Q: How does a binder cover exposed leucine, valine and methionine side chains while also accommodating the lysines and glutamates around them? That is the problem at this site on a bacterial molybdenum-pterin binding protein.

The target sequence is: MNAIHGRVKRIRSLNGVSQVEVKTDLGDLYTVVLSAPHHAAFVEEGRRVECVVKESSIILMKEKTPCINTFVGVVKSVERGSVLSLVKLTCAGLELKVMLLTKQLDALGISEGEQVYVFVPPLQVALEAIHE

The starting design, a 94-residue minibinder, is: MKDFDEKNPEAREAARFEIKHVAIDFSERYPKLMEAFYRAGRLDTFILMAFGYAVSEAEMFLGQRVPKSLYAAYLKTVRKAVKEELAKYLRENN

The two are predicted to dock like this:
């Protein structure tokens, strides 16, 4: 799991679905939350939240694409498996982990130290409350 | 949901890789709990918690159940991962 700390910046709701914009060290991160009373209770402007995304849900790209939730990073390390691989990268001082098919890693041609782009699909981001 | 074919080496390795990294993630998320169990002489309890979580996540990832015949090998993988994360944590915080 990748966990990215942030603060709720804006919420737009329509028909039981909320677009939540979270200010993070990566920049503005968009997420989608299905509005349920107990799930939405902590999601309000100014609240501290944790944006949680699975390693397998992050998409690596070699070239920049005009998508929201797209960030630039640098490959820190690659752990190659026979079927799956794990890429660690640094984005805006944060460490992110991406799990992908080794065949896809080879197709991208990614090496340690290279610049990459990461896309975090908004529907794959979960919000968790930060309790103090 | 059905067990994956334990004779399929690609399925076994994909499960092992996922289980390893979920166990690492669990250790990184709960480092103070890991240390507390270690200092109480109960690190094996933390390892079993990480194992249960890692198998569950791997089953969700694969869409298939992990055959119980492979549990001993995967528990060994988790134990190694947790011990390595504990050693890293103790070096960084002592």
């Amino acid at each position: 799991m990748n966990a990215i700390h942030g603060r709720v910046k804006r919420i737009r709701s329509l028909n039981g679905v909320s677009q939540v914009e979270v200010k993070t060290d990566l920049g503005d991160l968009y997420t989608v939350v299905l509005s349920a009373p107990h799930h939405a209770a902590f999601v309000e402007e100014g609240r501290r939240v944790e944006c949680v995304v699975k390693e397998s849900s992050i998409i690596l790209m070699k070239e920049k694409t005009p998508c929201i939730n797209t960030f630039v990073g640098v490959v820190k390390s690659v752990e190659r498996g026979s079927v799956l691989s794990l890429v660690k990268l640094t984005c805006a001082g944060l460490e992110l982990k991406v799990m992908l098919l080794t065949k896809q890693l080879d197709a991208l041609g990614i090496s340690e130290g290279e610049q990459v782009y990461v896309f975090v699909p908004p529907l794959q981001v979960a919000l968790e409350a930060i309790h103090e | 949901m059905k067990d994956f074919d334990e004779k399929n080496p690609e399925a076994r390795e994909a499960a092992r890789f996922e289980i390893k990294h979920v166990a690492i993630d669990f250790s990184e998320r709960y480092p103070k709990l890991m240390e507390a169990f270690y200092r109480a002489g109960r690190l094996d309890t933390f390892i079993l918690m990480a194992f249960g979580y890692a198998v569950s996540e791997a089953e969700m990832f694969l869409g298939q159940r992990v055959p119980k015949s492979l549990y001993a090998a995967y528990l060994k993988t988790v134990r190694k991962a947790v011990k390595e994360e504990l050693a890293k944590y103790l070096r960084e915080n002592n």

A: Nonpolar surfaces tend to favor burial, while charges need water or a partner. The binder lays its first helix across the target's strands and an adjoining loop, and its third helix also reaches the site. All structures and binding outcomes here are computational estimates, and none has been measured.

Q: I'm worried F17Y might wreck binding. Should I be?

A: Yes, binding is predicted to worsen. The binder's Phe17, in the first helix, nestles against target Glu79, Gly81, Leu84, Ser85, Leu86 and Met99. Tyrosine's hydroxyl may be hard to accommodate there, but the candidate cannot be placed reliably. The start remains the working design.

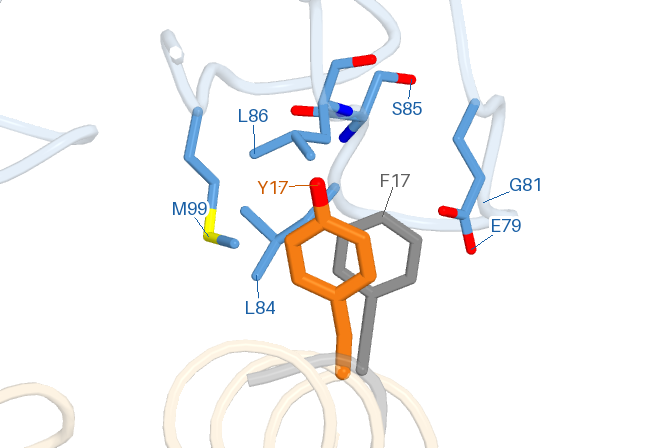
F17Y is overlaid on the earlier pose, with the old side chain gray, the new one orange and target residues blue, including Glu79, Leu84, Leu86 and Met99. Only one of the repeated predictions is pictured each time, with dashes for its possible hydrogen bonds; a bond that most other predictions lack is treated as absent in the text.

Q: Is the E13R candidate going to bind the target worse?

A: Yes, worse, by prediction. The binder's Glu13, in the first helix, only grazes target Ser82. Arginine reverses the charge and yields no dependable pose, so the contacts leave the loss unexplained.

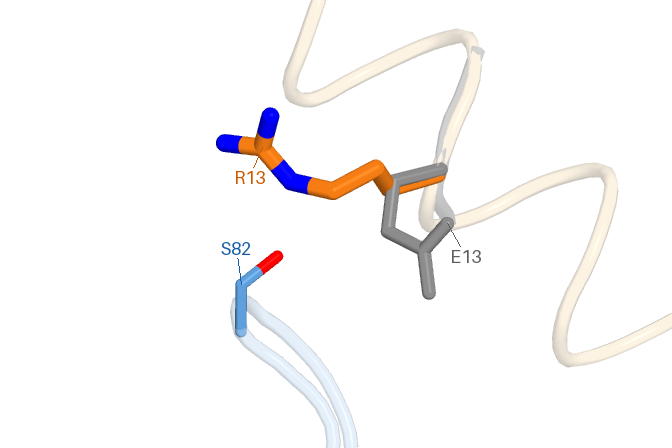
E13R is overlaid on the earlier pose beside target Ser82.

Q: Does the H21E candidate hold on to the target more tightly?

A: Seemingly not; its predicted grip loosens. The binder's His21, a turn beyond Phe17, hydrogen-bonds to target Glu79 and rests against Leu86 and Met99. The new pose is uncertain, but glutamate would plausibly repel that acid and suit the nonpolar neighbors poorly.

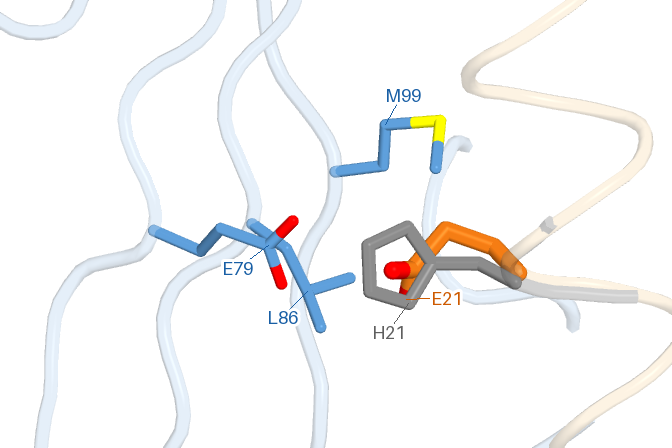
H21E is overlaid on the earlier pose with target Glu79, Leu86 and Met99.

Q: What is your best estimate: does E18M strengthen, weaken or preserve binding?

A: It strengthens it, by this estimate. Glu18, in the binder's first helix, hardly reaches target Met99, whereas methionine settles against it. A flexible, nonpolar side chain probably suits that surface better than a carboxylate. E18M enters the working design.

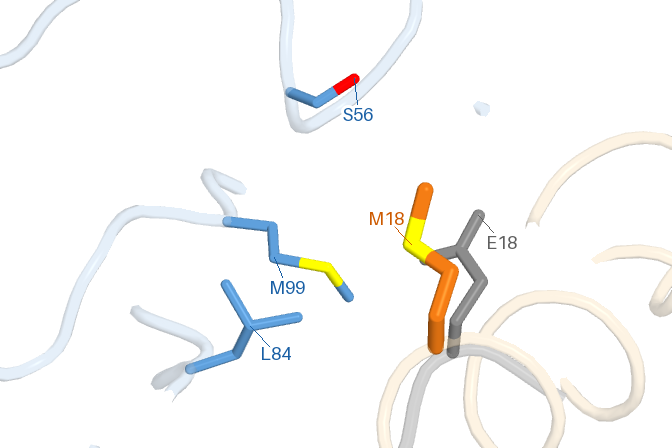
E18M is shown with target Ser56, Leu84 and Met99.

Q: Does F61E bring about stronger binding than the working design's?

A: Yes, stronger binding is predicted. Phe61, in the binder's third helix, leans on target Leu84. Glutamate instead forms a salt bridge with target Lys54 and a hydrogen bond to Ser56. These polar partners apparently outweigh both the lost packing and a lost salt bridge between binder Arg29 and target Glu50. F61E is carried forward.

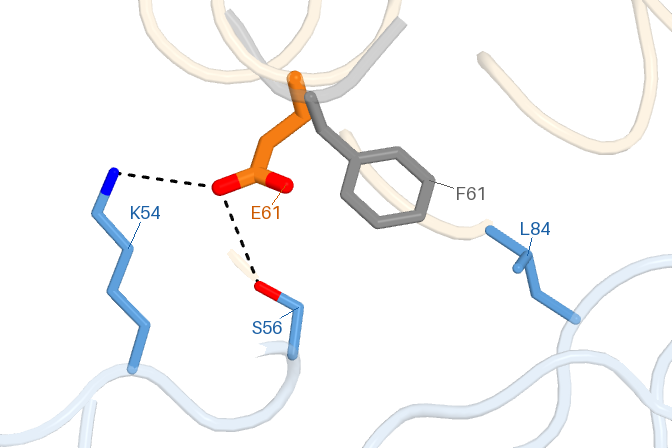
F61E is shown with target Lys54, Ser56 and Leu84.

Q: Does the D25I candidate bind more tightly than the working design does?

A: No, far less tightly, as modelled. Asp25, in the binder's first helix, hydrogen-bonds to the backbone of target Met1 and pairs with Lys97, though it lies near the like-charged Glu55. Isoleucine gives up those bonds and presses against target Glu55 and Lys97, perhaps shielding their charges from water without compensation.

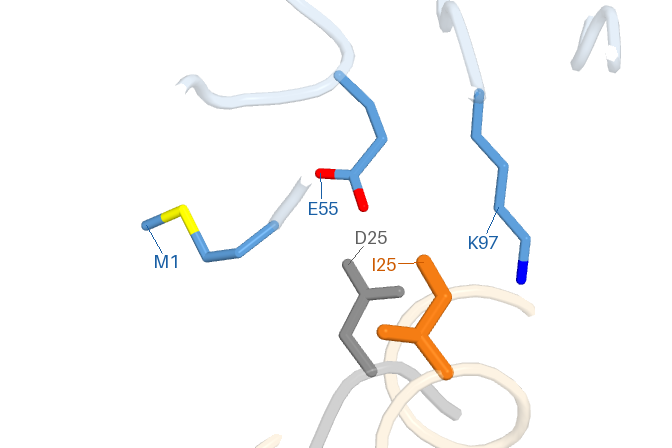
D25I is shown with target Met1, Glu55 and Lys97.

Q: Should I worry that F17W might wreck binding?

A: Yes, binding is predicted to worsen greatly. The binder's Phe17 fits among target Gly81, Leu84, Leu86 and their neighbors, while tryptophan leaves the candidate without a trustworthy pose. The double ring may simply be the wrong shape for that space.

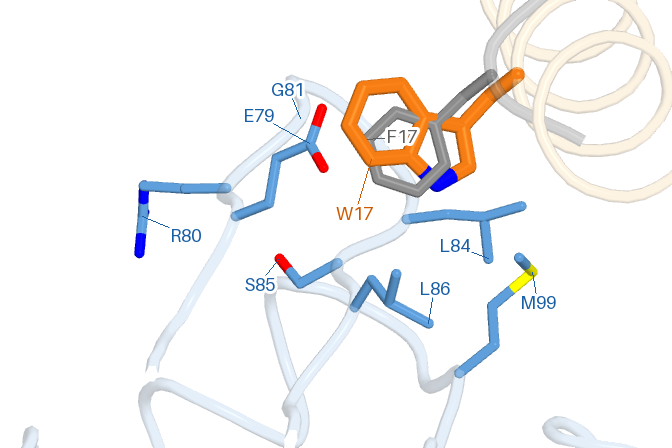
F17W is shown with target residues including Gly81, Leu84, Leu86 and Met99.

Q: Is the A14K candidate going to bind worse?

A: Yes, much worse, according to the prediction. Ala14, in the binder's first helix, sits against Val83 in the target's loop. Lysine's placement is unresolved, but a long, charged side chain probably fits badly where a methyl group meets a nonpolar surface.

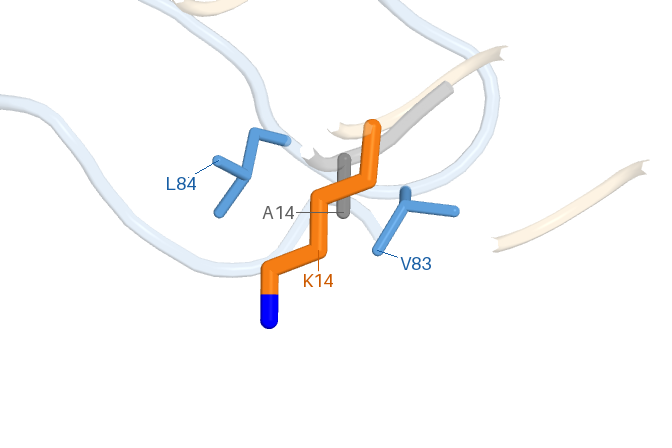
A14K is shown with target Val83 and Leu84.

Q: Does the D25G candidate hold on more tightly?

A: Seemingly not; its computed grip stays similar. Glycine keeps no lasting contact, losing binder Asp25's bonds to target Met1 and Lys97 but also its proximity to Glu55. Those effects may cancel. This suggests that isoleucine's penalty comes from what it adds more than from what it removes. The working design keeps Asp25.

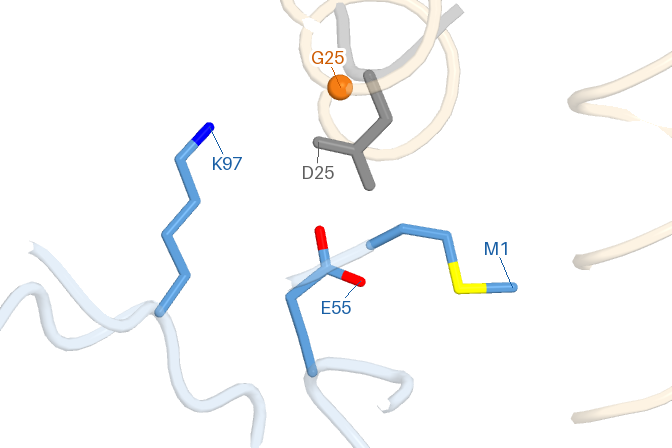
D25G is shown with target Met1, Glu55 and Lys97.

Q: Would you estimate that R29Y strengthens, weakens or preserves binding?

A: It weakens it, by this estimate. Arg29, late in the binder's first helix, forms a salt bridge with target Glu128, which tyrosine merely brushes. Losing the positive charge is a likely cause.

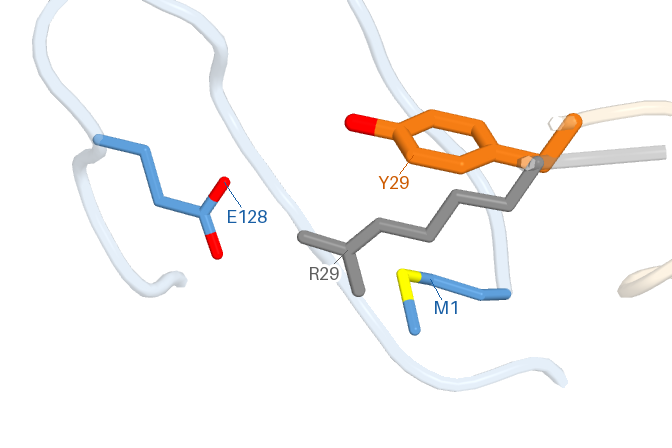
R29Y is shown with target Met1 and Glu128.

Q: Does L33K produce stronger binding than the working design's?

A: Yes, the predicted binding is stronger. Position 33 lies in the binder's second helix, and neither leucine nor lysine makes a persistent contact with the target, so the contacts do not explain the gain. L33K joins the working design.

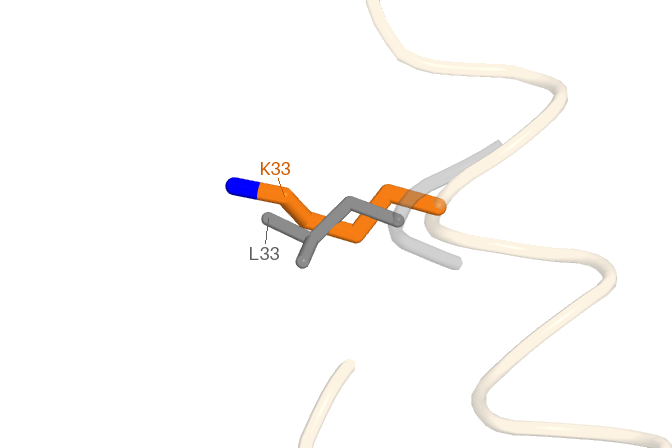
L33K is shown with no target residue close enough to be drawn.

Q: Does the M18W candidate bind more tightly than the working design?

A: No, less tightly, as computed. The binder's Met18 now lies against target Leu84 and Met99. Tryptophan touches both and adds Ser56, while binder Arg29 regains its salt bridge with target Glu50. The added contacts do not account for a loss, though a rigid ring may fit less comfortably than methionine.

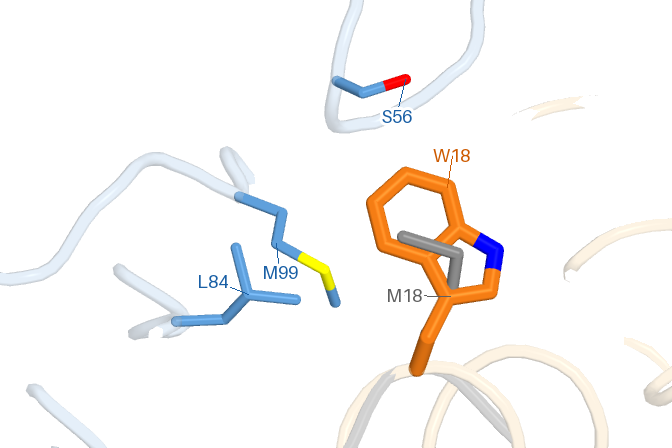
M18W is shown with target Ser56, Leu84 and Met99.

Q: I'm worried F17Y might wreck binding in the current working design. Should I be?

A: Yes, predicted binding falls sharply. Tyrosine retains most of binder Phe17's packing and hydrogen-bonds to the backbone of target Glu79 and Leu86, but binder Ala14 loses its contact with target Leu84. The new bonds may not repay the cost of taking a hydroxyl out of water and making room for it.

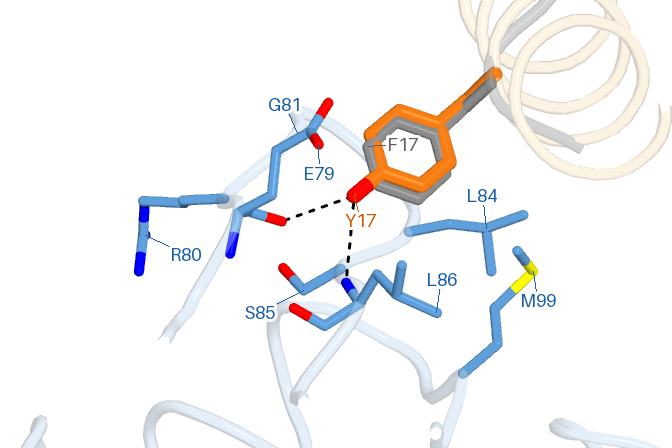
F17Y is shown with target residues including Glu79, Leu84, Leu86 and Met99.

Q: Is the E61D candidate going to bind worse?

A: No, it is expected to bind about equally. Aspartate at binder position 61 preserves the salt bridge with target Lys54 and the hydrogen bond to Ser56, so the carboxylate seems to matter more than its reach. Glu61 stays.

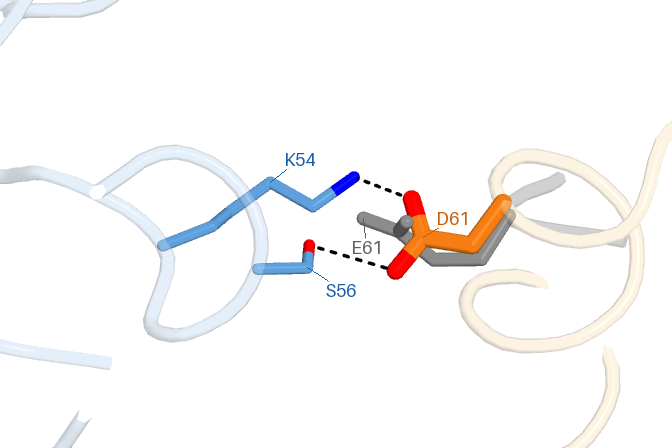
E61D is shown with target Lys54 and Ser56.

Q: Does the E10V candidate grip the target more tightly?

A: Seemingly not; its modelled grip is much the same. Either side chain, early in the binder's first helix, rests on target Val83. Binder Glu13 gains contact with that valine, while binder Ala14 and Met18 lose their packing against target Leu84 and Met99, respectively. The changes may balance, and Glu10 stays.

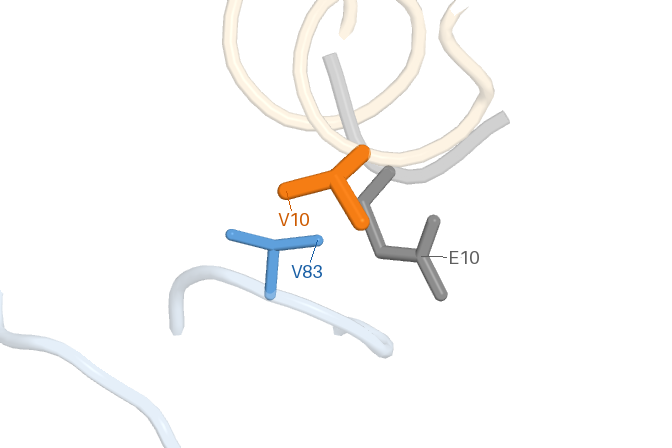
E10V is shown with target Val83.

Q: By your best estimate, does F17D strengthen, weaken or preserve binding?

A: It weakens it greatly, by this estimate. Aspartate still touches target Gly81 and Leu84, and hydrogen-bonds to Ser82 and the backbone from Ser82 through Leu84, but loses the ring's contacts with Leu86 and Met99. The pose shifts. Binder His21 and Glu28 gain bonds to target Leu84 and Lys88, respectively, while binder Glu10, Lys20 and Asp25 lose their links to target Val83, Glu79 and Met1. New polar bonds apparently cannot replace the phenyl ring's fit.

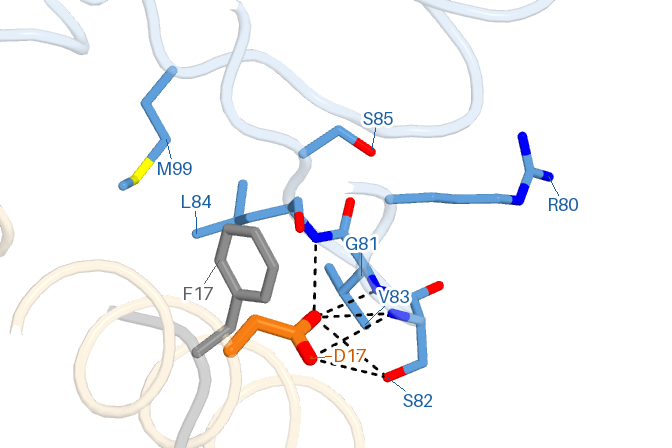
F17D is shown with target residues including Gly81, Ser82, Val83 and Leu84.

Q: Does I24E bring about stronger binding than the working design's?

A: No, binding is predicted to weaken. Ile24, in the binder's first helix, only skims target Lys97, and glutamate finds no stable partner on the target. The contacts say little about the loss, but a nearby lysine clearly does not guarantee a salt bridge.

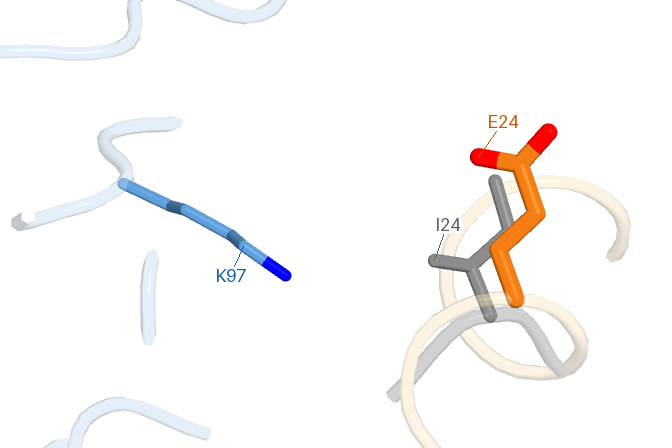
I24E is shown with target Lys97.

Q: Does the E13L candidate bind more tightly than the working design does?

A: No, less tightly, by prediction. Leucine, like the binder's Glu13, makes only glancing contact with target Ser82. Since arginine also fares worse here, the negative charge may help in a way the contacts do not reveal.

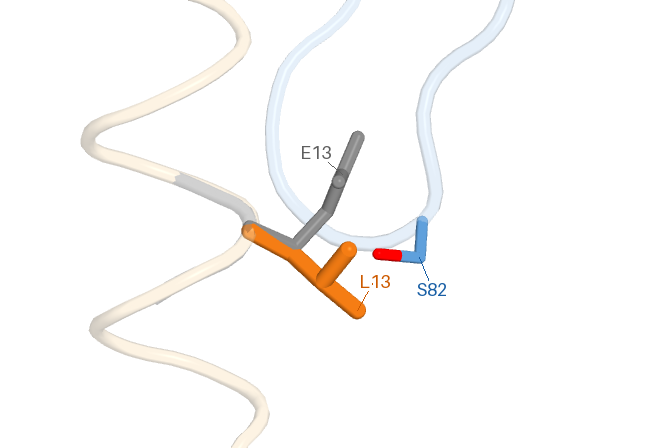
E13L is shown with target Ser82.

Q: Which design comes out best overall?

A: The one carrying E18M, L33K and F61E. Its predicted binding is far better than the start's, and its interface is modelled with confidence.

Its sequence is: MKDFDEKNPEAREAARFMIKHVAIDFSERYPKKMEAFYRAGRLDTFILMAFGYAVSEAEMELGQRVPKSLYAAYLKTVRKAVKEELAKYLRENN

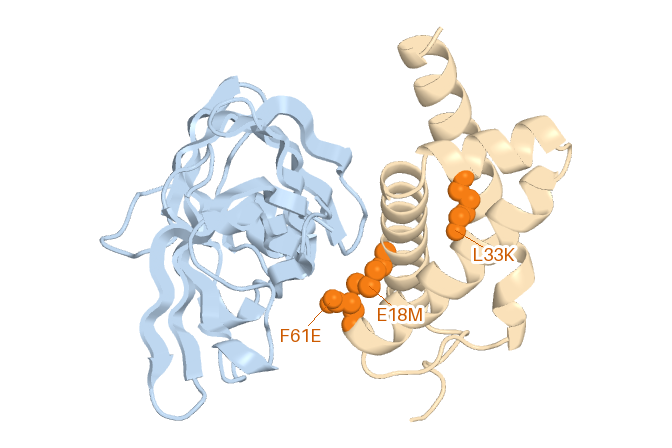
The whole final complex shows the target in pale blue and the binder in pale orange, with the side chains changed by E18M, L33K and F61E as orange spheres.

Q: So what does this target want from a binder?

A: The predictions favor a closely fitted nonpolar center. On the binder, that means phenylalanine at 17 against target Leu84, Leu86 and Met99, flexible methionine at 18 beside it, and small alanine at 14 against the target's Val83. Histidine at 21 adds both packing and a hydrogen bond to target Glu79.

Around that center, they favor an acid of either length at binder position 61, facing target Lys54 and Ser56. Binder Lys20 and Glu28 pair with target Glu79 and Lys97, though no substitution tests them. The binder's Glu13, Ile24 and Lys33 are preferred without a clear explanation from contacts, and Arg29 beats tyrosine, although its salt bridges are absent from the final interface. Binder position 10 tolerates valine, and 25 tolerates glycine.

The predictions most strongly disfavor tyrosine, tryptophan or aspartate at binder position 17, lysine at 14 and isoleucine at 25. They also count against glutamate at 21 and tryptophan at 18. Added bulk or new hydrogen bonds do not appear to compensate for disturbing the central fit.